Researcher: The starting design is a 90-residue helical minibinder against CutA, a bacterial divalent-cation tolerance protein.

Target: MTDKIVILSTCATEEEAERLARVLLDARLAACINVIPRVRSFYRWKGAIESGDECLLLIKSSRGLFGELKAALEKVHSYEVPEVVALPVVEGAANYLEWMTTNLRGHEGES

Starting design: SSEERERLERRLERLNRGMERLEINLEKLFKERGYEGVTPESAEEILEELESESGEEVEFFKSLARAILDIMRSIEERIGEAEERLRELQ

Predicted complex (target, then binder):
Amino acid sequence: MTDKIVILSTCATEEEAERLARVLLDARLAACINVIPRVRSFYRWKGAIESGDECLLLIKSSRGLFGELKAALEKVHSYEVPEVVALPVVEGAANYLEWMTTNLRGHEGES
Amino acid sequence: SSEERERLERRLERLNRGMERLEINLEKLFKERGYEGVTPESAEEILEELESESGEEVEFFKSLARAILDIMRSIEERIGEAEERLRELQ
């Protein structure tokens, strides 16, 4: 069983997505971030169904870092209620999971 | 069109709300390090003073502050663009 998670988060533009990604990677709160530059979001807003284009971030991290990751996202995010949802990694290739560990904060050989 | 105008107006409302939230978050972030009443301009000055400091905690603080400031500038640009589009749709 691994402690790795994938966090889903959305933001308004690719520019915001890149800035968020750089903050999290520089702080080693994430090992890798994929940005899907255009998703169509449908949601209820003030009684009506609205839609809009957003960017989706797939943030690869660990369970122990979620609190700090969430706090960082909330501080820099322009949305009032930013989407921050963690999904557990059930299984992953061992070499990939180890690579994630070496690139996340709190690893013994941090570099 | 009327639909485009309404969409732009909602976008402007969200952008302005986002700007207000980031201003509050910027002030809070700097207050944690003992700076009071920080504005985007004074935050830039403080970050310049801290440029030579290193260490995990101070680098994280600088990274967050820089991100907030960069996103605020991006939002200002988008507000200006939306306002121009609304004037064109009169």
């Amino acid at each position: 069983m691994t402690d790795k998670i994938v966090i889903l988060s959305t933001c308004a533009t690719e520019e915001e997505a890149e800035r968020l990604a750089r903050v999290l990677l520089d702080a080693r709160l994430a090992a890798c971030i994929n940005v899907i530059p255009r998703v169509r979001s449908f949601y209820r807003w003030k009684g009506a169904i609205e839609s809009g284009d957003e960017c989706l971030l797939l943030i690869k991290s660990s369970r122990g870092l979620f609190g700090e990751l969430k706090a960082a996202l909330e501080k820099v995010h322009s949305y009032e209620v930013p989407e921050v949802v963690a999904l557990p990694v059930v299984e992953g290739a061992a070499n990939y999971l180890e690579w994630m560990t070496t690139n996340l904060r709190g690893h013994e050989g941090e570099s | 069109s009327s639909e485009e105008r309404e969409r732009l107006e909602r976008r402007l409302e969200r952008l302005n709300r986002g700007m207000e939230r980031l201003e509050i978050n910027l002030e809070k972030l700097f207050k944690e390090r003992g700076y009071e009443g920080v504005t985007p301009e004074s935050a830039e000055e403080i970050l310049e003073e801290l440029e030579s400091e290193s260490g995990e905690e101070v680098e994280f603080f600088k990274s967050l502050a820089r991100a907030i400031l960069d996103i605020m500038r991006s939002i200002e640009e988008r507000i200006g663009e939306a306002e121009e589009r609304l004037r064109e749709l009169q």

How does it sit?

Modeller: Every structure and outcome here is predicted, and none rests on measured binding. The binder's first helix runs along the target's K75 to E80 stretch. Its third helix lays hydrophobic side chains against target A27, L29, A72 and V76, and forms salt bridges with target E16, R19 and R105. Each variant carries a swap in the binder and is compared with the parent sequence, the best design so far, which changes only when I say so.

Researcher: Binder G18, in the first helix, just grazes target S78. Does the G18P variant lose affinity?

Modeller: Yes, it is predicted to, and it has no reliable docked position. Proline lacks the backbone NH needed for helical hydrogen bonding, so it probably distorts this helix.

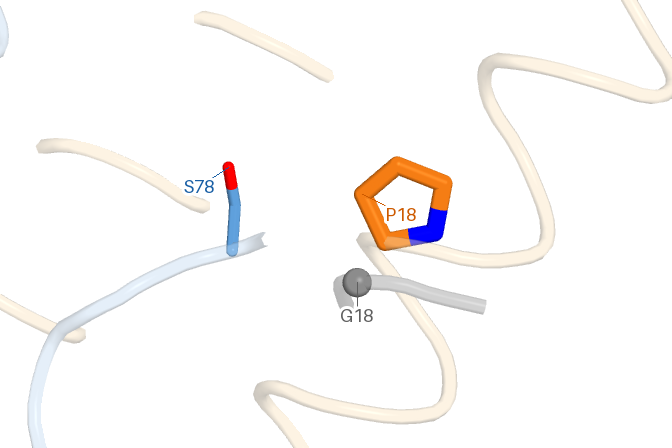
G18P beside target S78, with the old side chain gray, the new one orange and target residues blue. Each close-up shows one of several predicted models, with close polar atoms joined by dashes; the description keeps to bonds found in a majority of the models.

Researcher: Consider I71L in the third helix, where isoleucine rests against target E16, R19 and V76. Does it raise, lower or preserve binding?

Modeller: It preserves predicted binding. Leucine keeps target E16 and trades the others for H77, suggesting that either branching pattern fits.

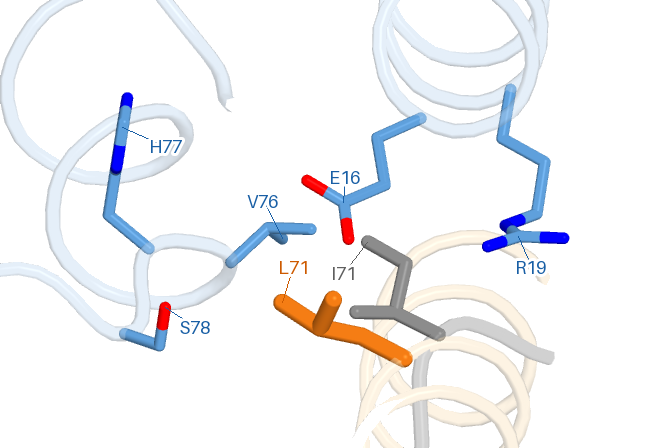
I71L among target E16, R19, V76, H77 and S78.

Researcher: Suppose we introduce E32D, shortening a first-helix side chain that forms a salt bridge with target K75. What happens?

Modeller: Predicted binding stays put. Aspartate makes no lasting target contact, so that bridge seems to contribute little.

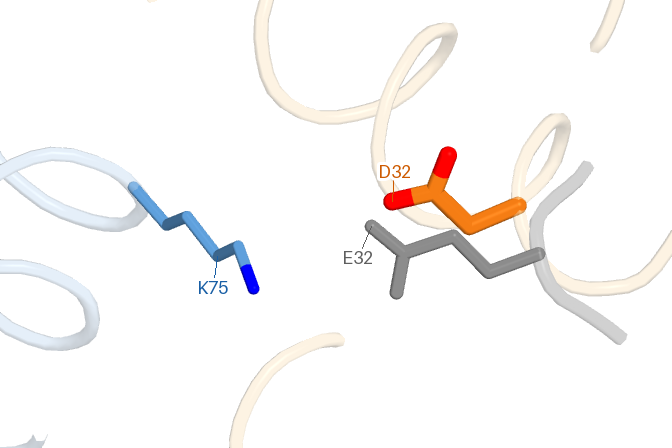
E32D near target K75.

Researcher: Binder S63, in the third helix, brushes target V23. Could S63W boost binding?

Modeller: No, it likely reduces binding sharply. No dependable complex emerges, perhaps because the indole ring needs more room than the target leaves here.

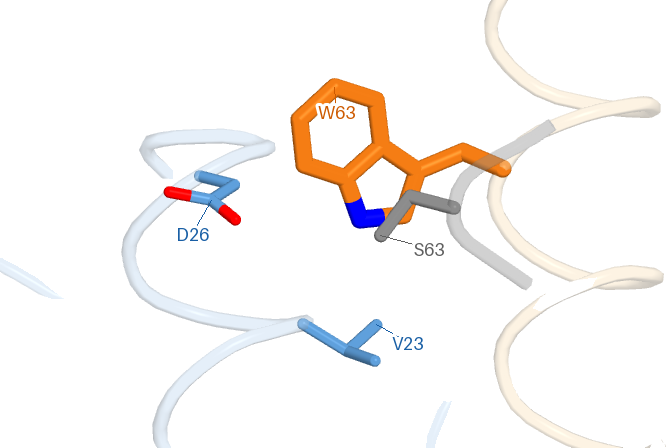
S63W near target V23 and D26.

Researcher: Binder N25 lies against target K75 and hydrogen-bonds to the backbone of E74 and K75. Is the N25W variant predicted to be the better binder?

Modeller: No, far worse, with its placement uncertain. A small amide suits exposed backbone, and tryptophan probably disrupts those bonds while crowding the site.

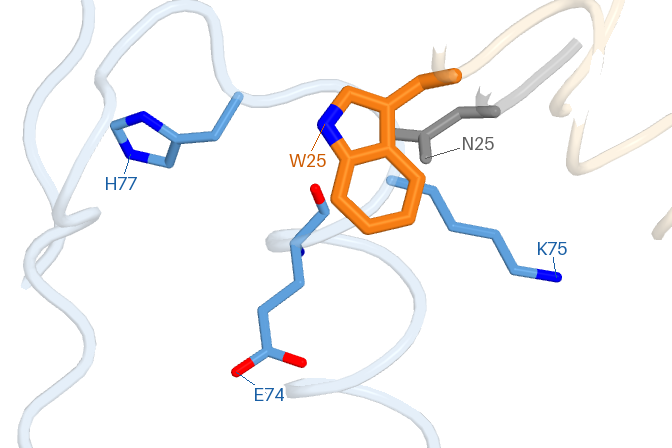
N25W beside target E74, K75 and H77.

Researcher: Binder R10, early in the first helix, leans on target E50 and forms a salt bridge with it. Does R10A lose affinity?

Modeller: No, predicted affinity is preserved. Alanine has no persistent target contact, so this ion pair looks dispensable.

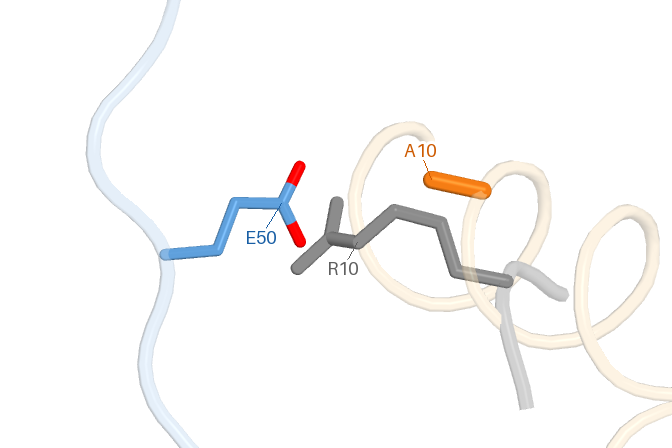
R10A near target E50.

Researcher: Consider I68Y, where the third-helix isoleucine sits against target V76. Which way does binding go?

Modeller: Predicted binding falls steeply, and the binder finds no convincing position. A compact aliphatic group suits valine, whereas tyrosine's ring and hydroxyl may not fit.

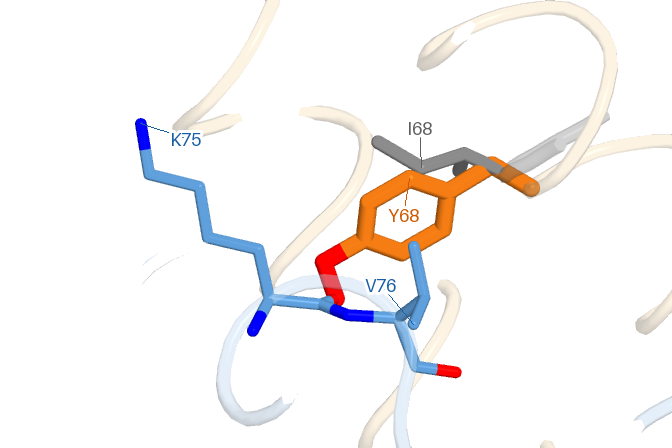
I68Y beside target K75 and V76.

Researcher: Suppose we introduce E77Y, at a third-helix position with no regular target contact. What happens?

Modeller: Predicted binding increases, and this variant becomes the parent sequence. Tyrosine makes no regular contact either. Elsewhere, binder S74 now touches target E15, and binder R78 forms a salt bridge with it. Binder R21 stops resting on target Y79, and binder N25 loses its bond to target E74. Removing a negative charge might ease the approach to this acidic patch, but the contacts don't establish the cause.

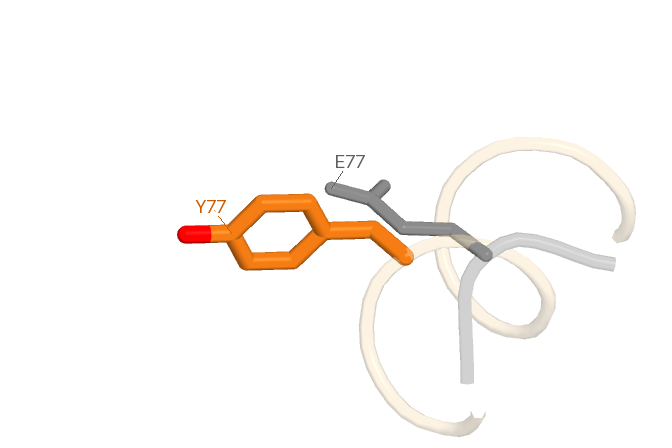
E77Y, with no target residue close enough to draw.

Researcher: Binder R21 now lies against target S78 and E80, forming a salt bridge with E80. Could R21Q boost binding?

Modeller: Yes, it likely boosts binding greatly, and the swap joins the parent sequence. Glutamine touches both residues without the bridge, while binder F60 loses target L29. A shorter, neutral polar group may fit this loop more comfortably, though the contacts hardly explain so large a gain.

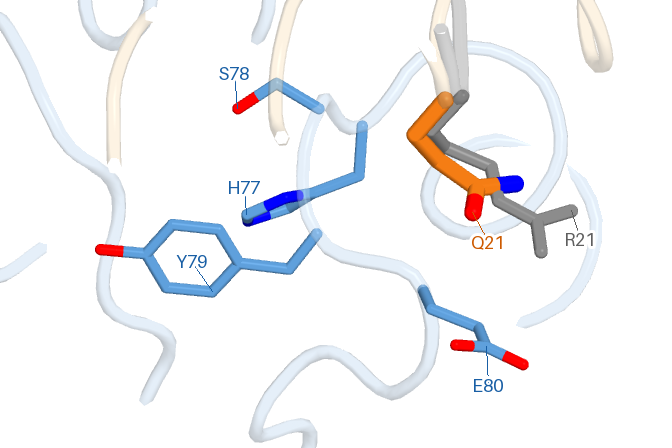
R21Q along target H77, S78, Y79 and E80.

Researcher: Back to binder G18 and its light touch on target S78. Is G18R predicted to be better?

Modeller: No, far worse. Yet arginine forms a salt bridge with target E16, and both touches and hydrogen-bonds to target S78. Binder F60 regains target L29, and binder S74 switches from resting on target E15 to hydrogen-bonding with it. Those contacts don't account for the loss; glycine may simply allow a closer approach.

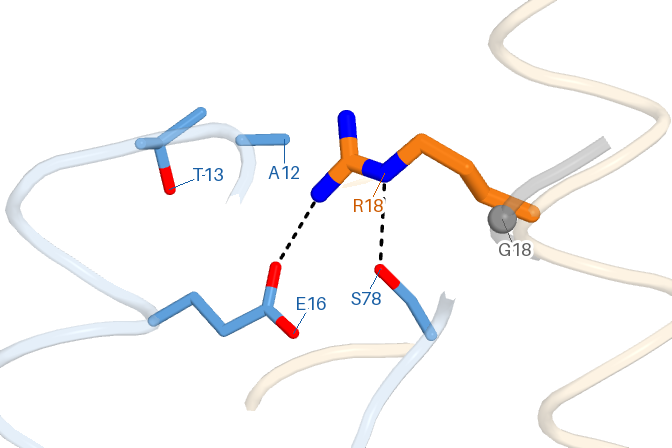
G18R among target A12, T13, E16 and S78.

Researcher: Binder D70, in the third helix, rests on target R19 and forms a salt bridge with it. Does D70E lose affinity?

Modeller: No, predicted affinity holds. Glutamate keeps both interactions, so the extra length appears tolerable.

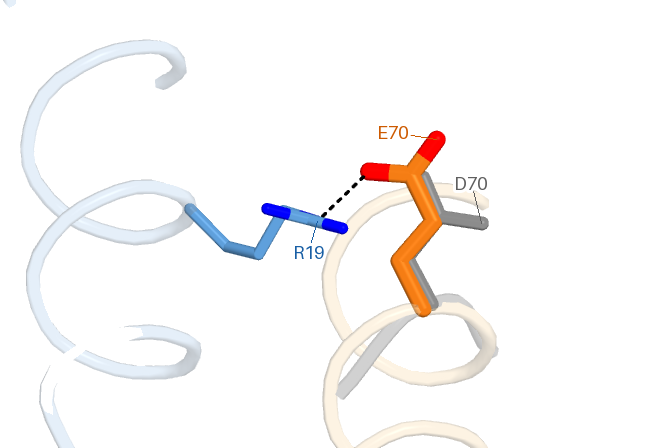
D70E beside target R19.

Researcher: Consider D70Y, replacing that same partner of target R19 with an aromatic ring. Does it raise, lower or preserve binding?

Modeller: It lowers predicted binding greatly. Tyrosine touches target E15 and R19, and binder A67 also meets R19, but the salt bridge is gone. The added contact apparently cannot replace the charge.

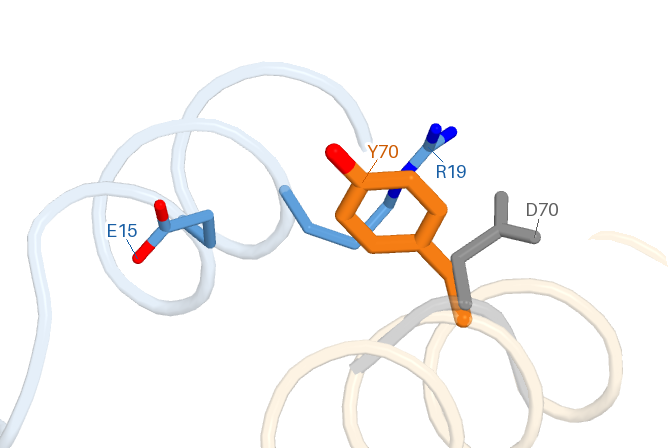
D70Y near target E15 and R19.

Researcher: Suppose binder D70, still paired with target R19, takes the swap D70W. What happens?

Modeller: Predicted binding decreases sharply. Tryptophan spreads across target E15, E16 and R19. Binder F60, L64 and A67 gain target L29, A72 and R19 respectively, while binder S74 loses target E15. Taken together, the swaps here suggest an acid is preferred, though aromatic bulk could also be a problem.

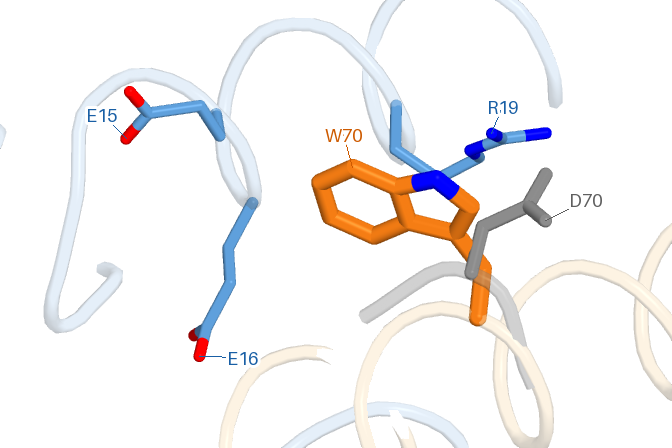
D70W near target E15, E16 and R19.

Researcher: Binder Q21 sits against target S78 and E80. Could Q21L boost binding?

Modeller: No, it likely reduces binding greatly. Leucine touches target Y79 and E80, leaving S78. Binder N25 moves a backbone hydrogen bond from target H77 to E74. Binder R17 and L22 gain target E80 and V76, while binder I71 and S74 lose target R19 and E15. Since glutamine outdoes both arginine and leucine, this loop seems to prefer a neutral polar neighbour.

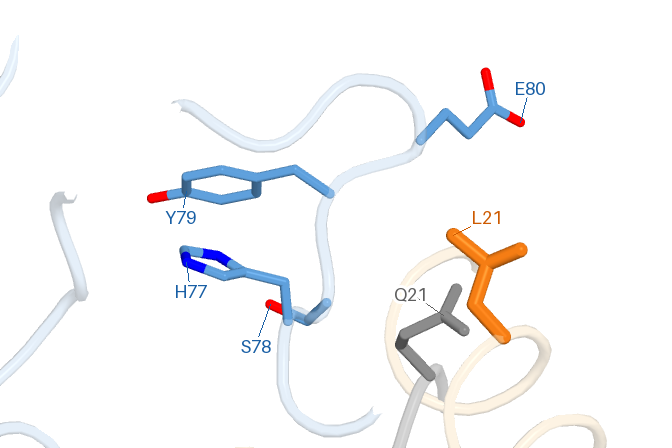
Q21L along target H77, S78, Y79 and E80.

Researcher: Binder R10 has no lasting target contact in the present parent sequence. Is R10T predicted to be better?

Modeller: No, comparable. Threonine has none either, which, as with alanine, suggests a tolerant position.

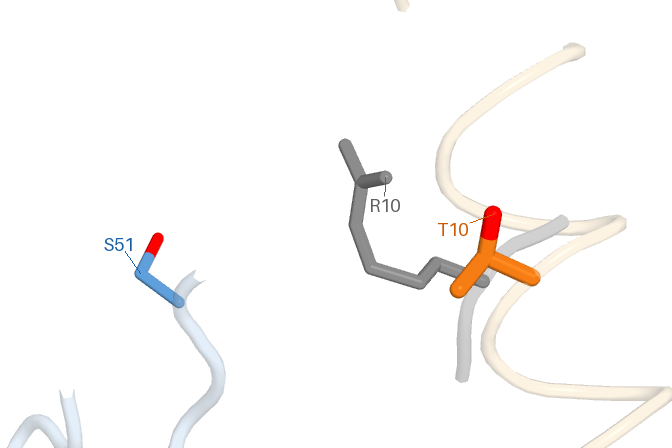
R10T near target S51.

Researcher: Binder E48, in the second helix, doesn't consistently reach the target. Does E48A lose affinity?

Modeller: No, predicted affinity is preserved. Alanine also stays clear, so the position probably lies outside the interface.

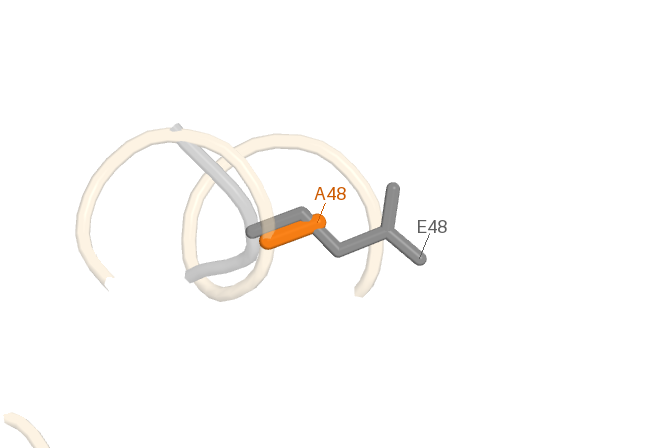
E48A, with no target residue near enough to show.

Researcher: Consider L64M in the third helix, where leucine now touches target V76. What does it do to binding?

Modeller: It raises predicted binding, and the swap enters the parent sequence. Methionine reaches target A72, K75 and V76. Binder F60 gains target L29 and A72, and binder R78 gains target T13. The flexible, unbranched side chain probably follows this largely hydrophobic surface more closely.

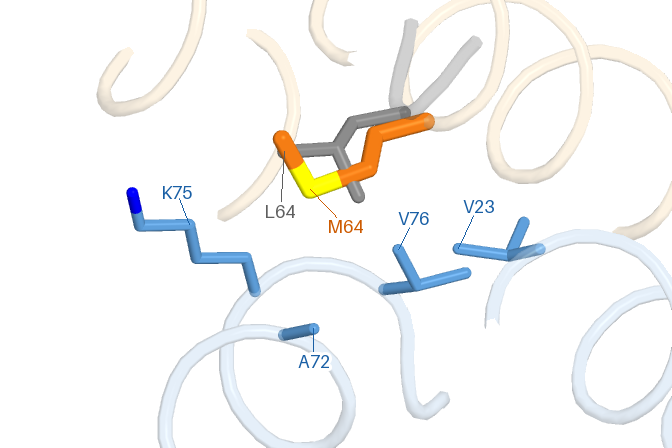
L64M among target V23, A72, K75 and V76.

Researcher: Which design comes out best overall?

Modeller: The one carrying E77Y, R21Q and L64M. It is predicted to bind far better than the start, with a confidently modelled interface.

Final design: SSEERERLERRLERLNRGMEQLEINLEKLFKERGYEGVTPESAEEILEELESESGEEVEFFKSMARAILDIMRSIEYRIGEAEERLRELQ

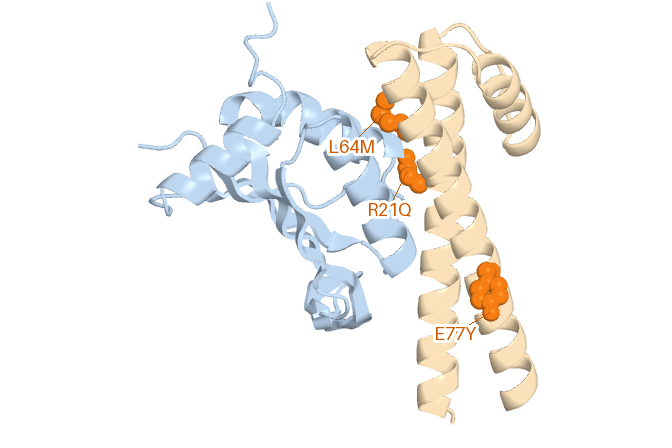
The final complex, with the target pale blue, the binder pale orange and side chains that differ from the start as orange spheres.

Researcher: What does this target want from a binder?

Modeller: The predictions favor hydrophobic side chains against target A27, L29, A72 and V76, supplied by binder F60, M64 and I68, with isoleucine or leucine nearby at 71. Along the target's K75 to E80 stretch, they favor neutral amides: binder N25 for the backbone and Q21 for S78 and E80. Target R19 is best met by an acid at binder 70. Tyrosine is favored over glutamate at binder 77, apparently indirectly, while positions 10, 32 and 48 tolerate the swaps tried.

They disfavor proline or arginine in place of binder G18, leucine at 21, and the large aromatics tried at 25, 63, 68 and 70. Extra contacts alone don't imply stronger predicted binding; size and polarity appear to matter more.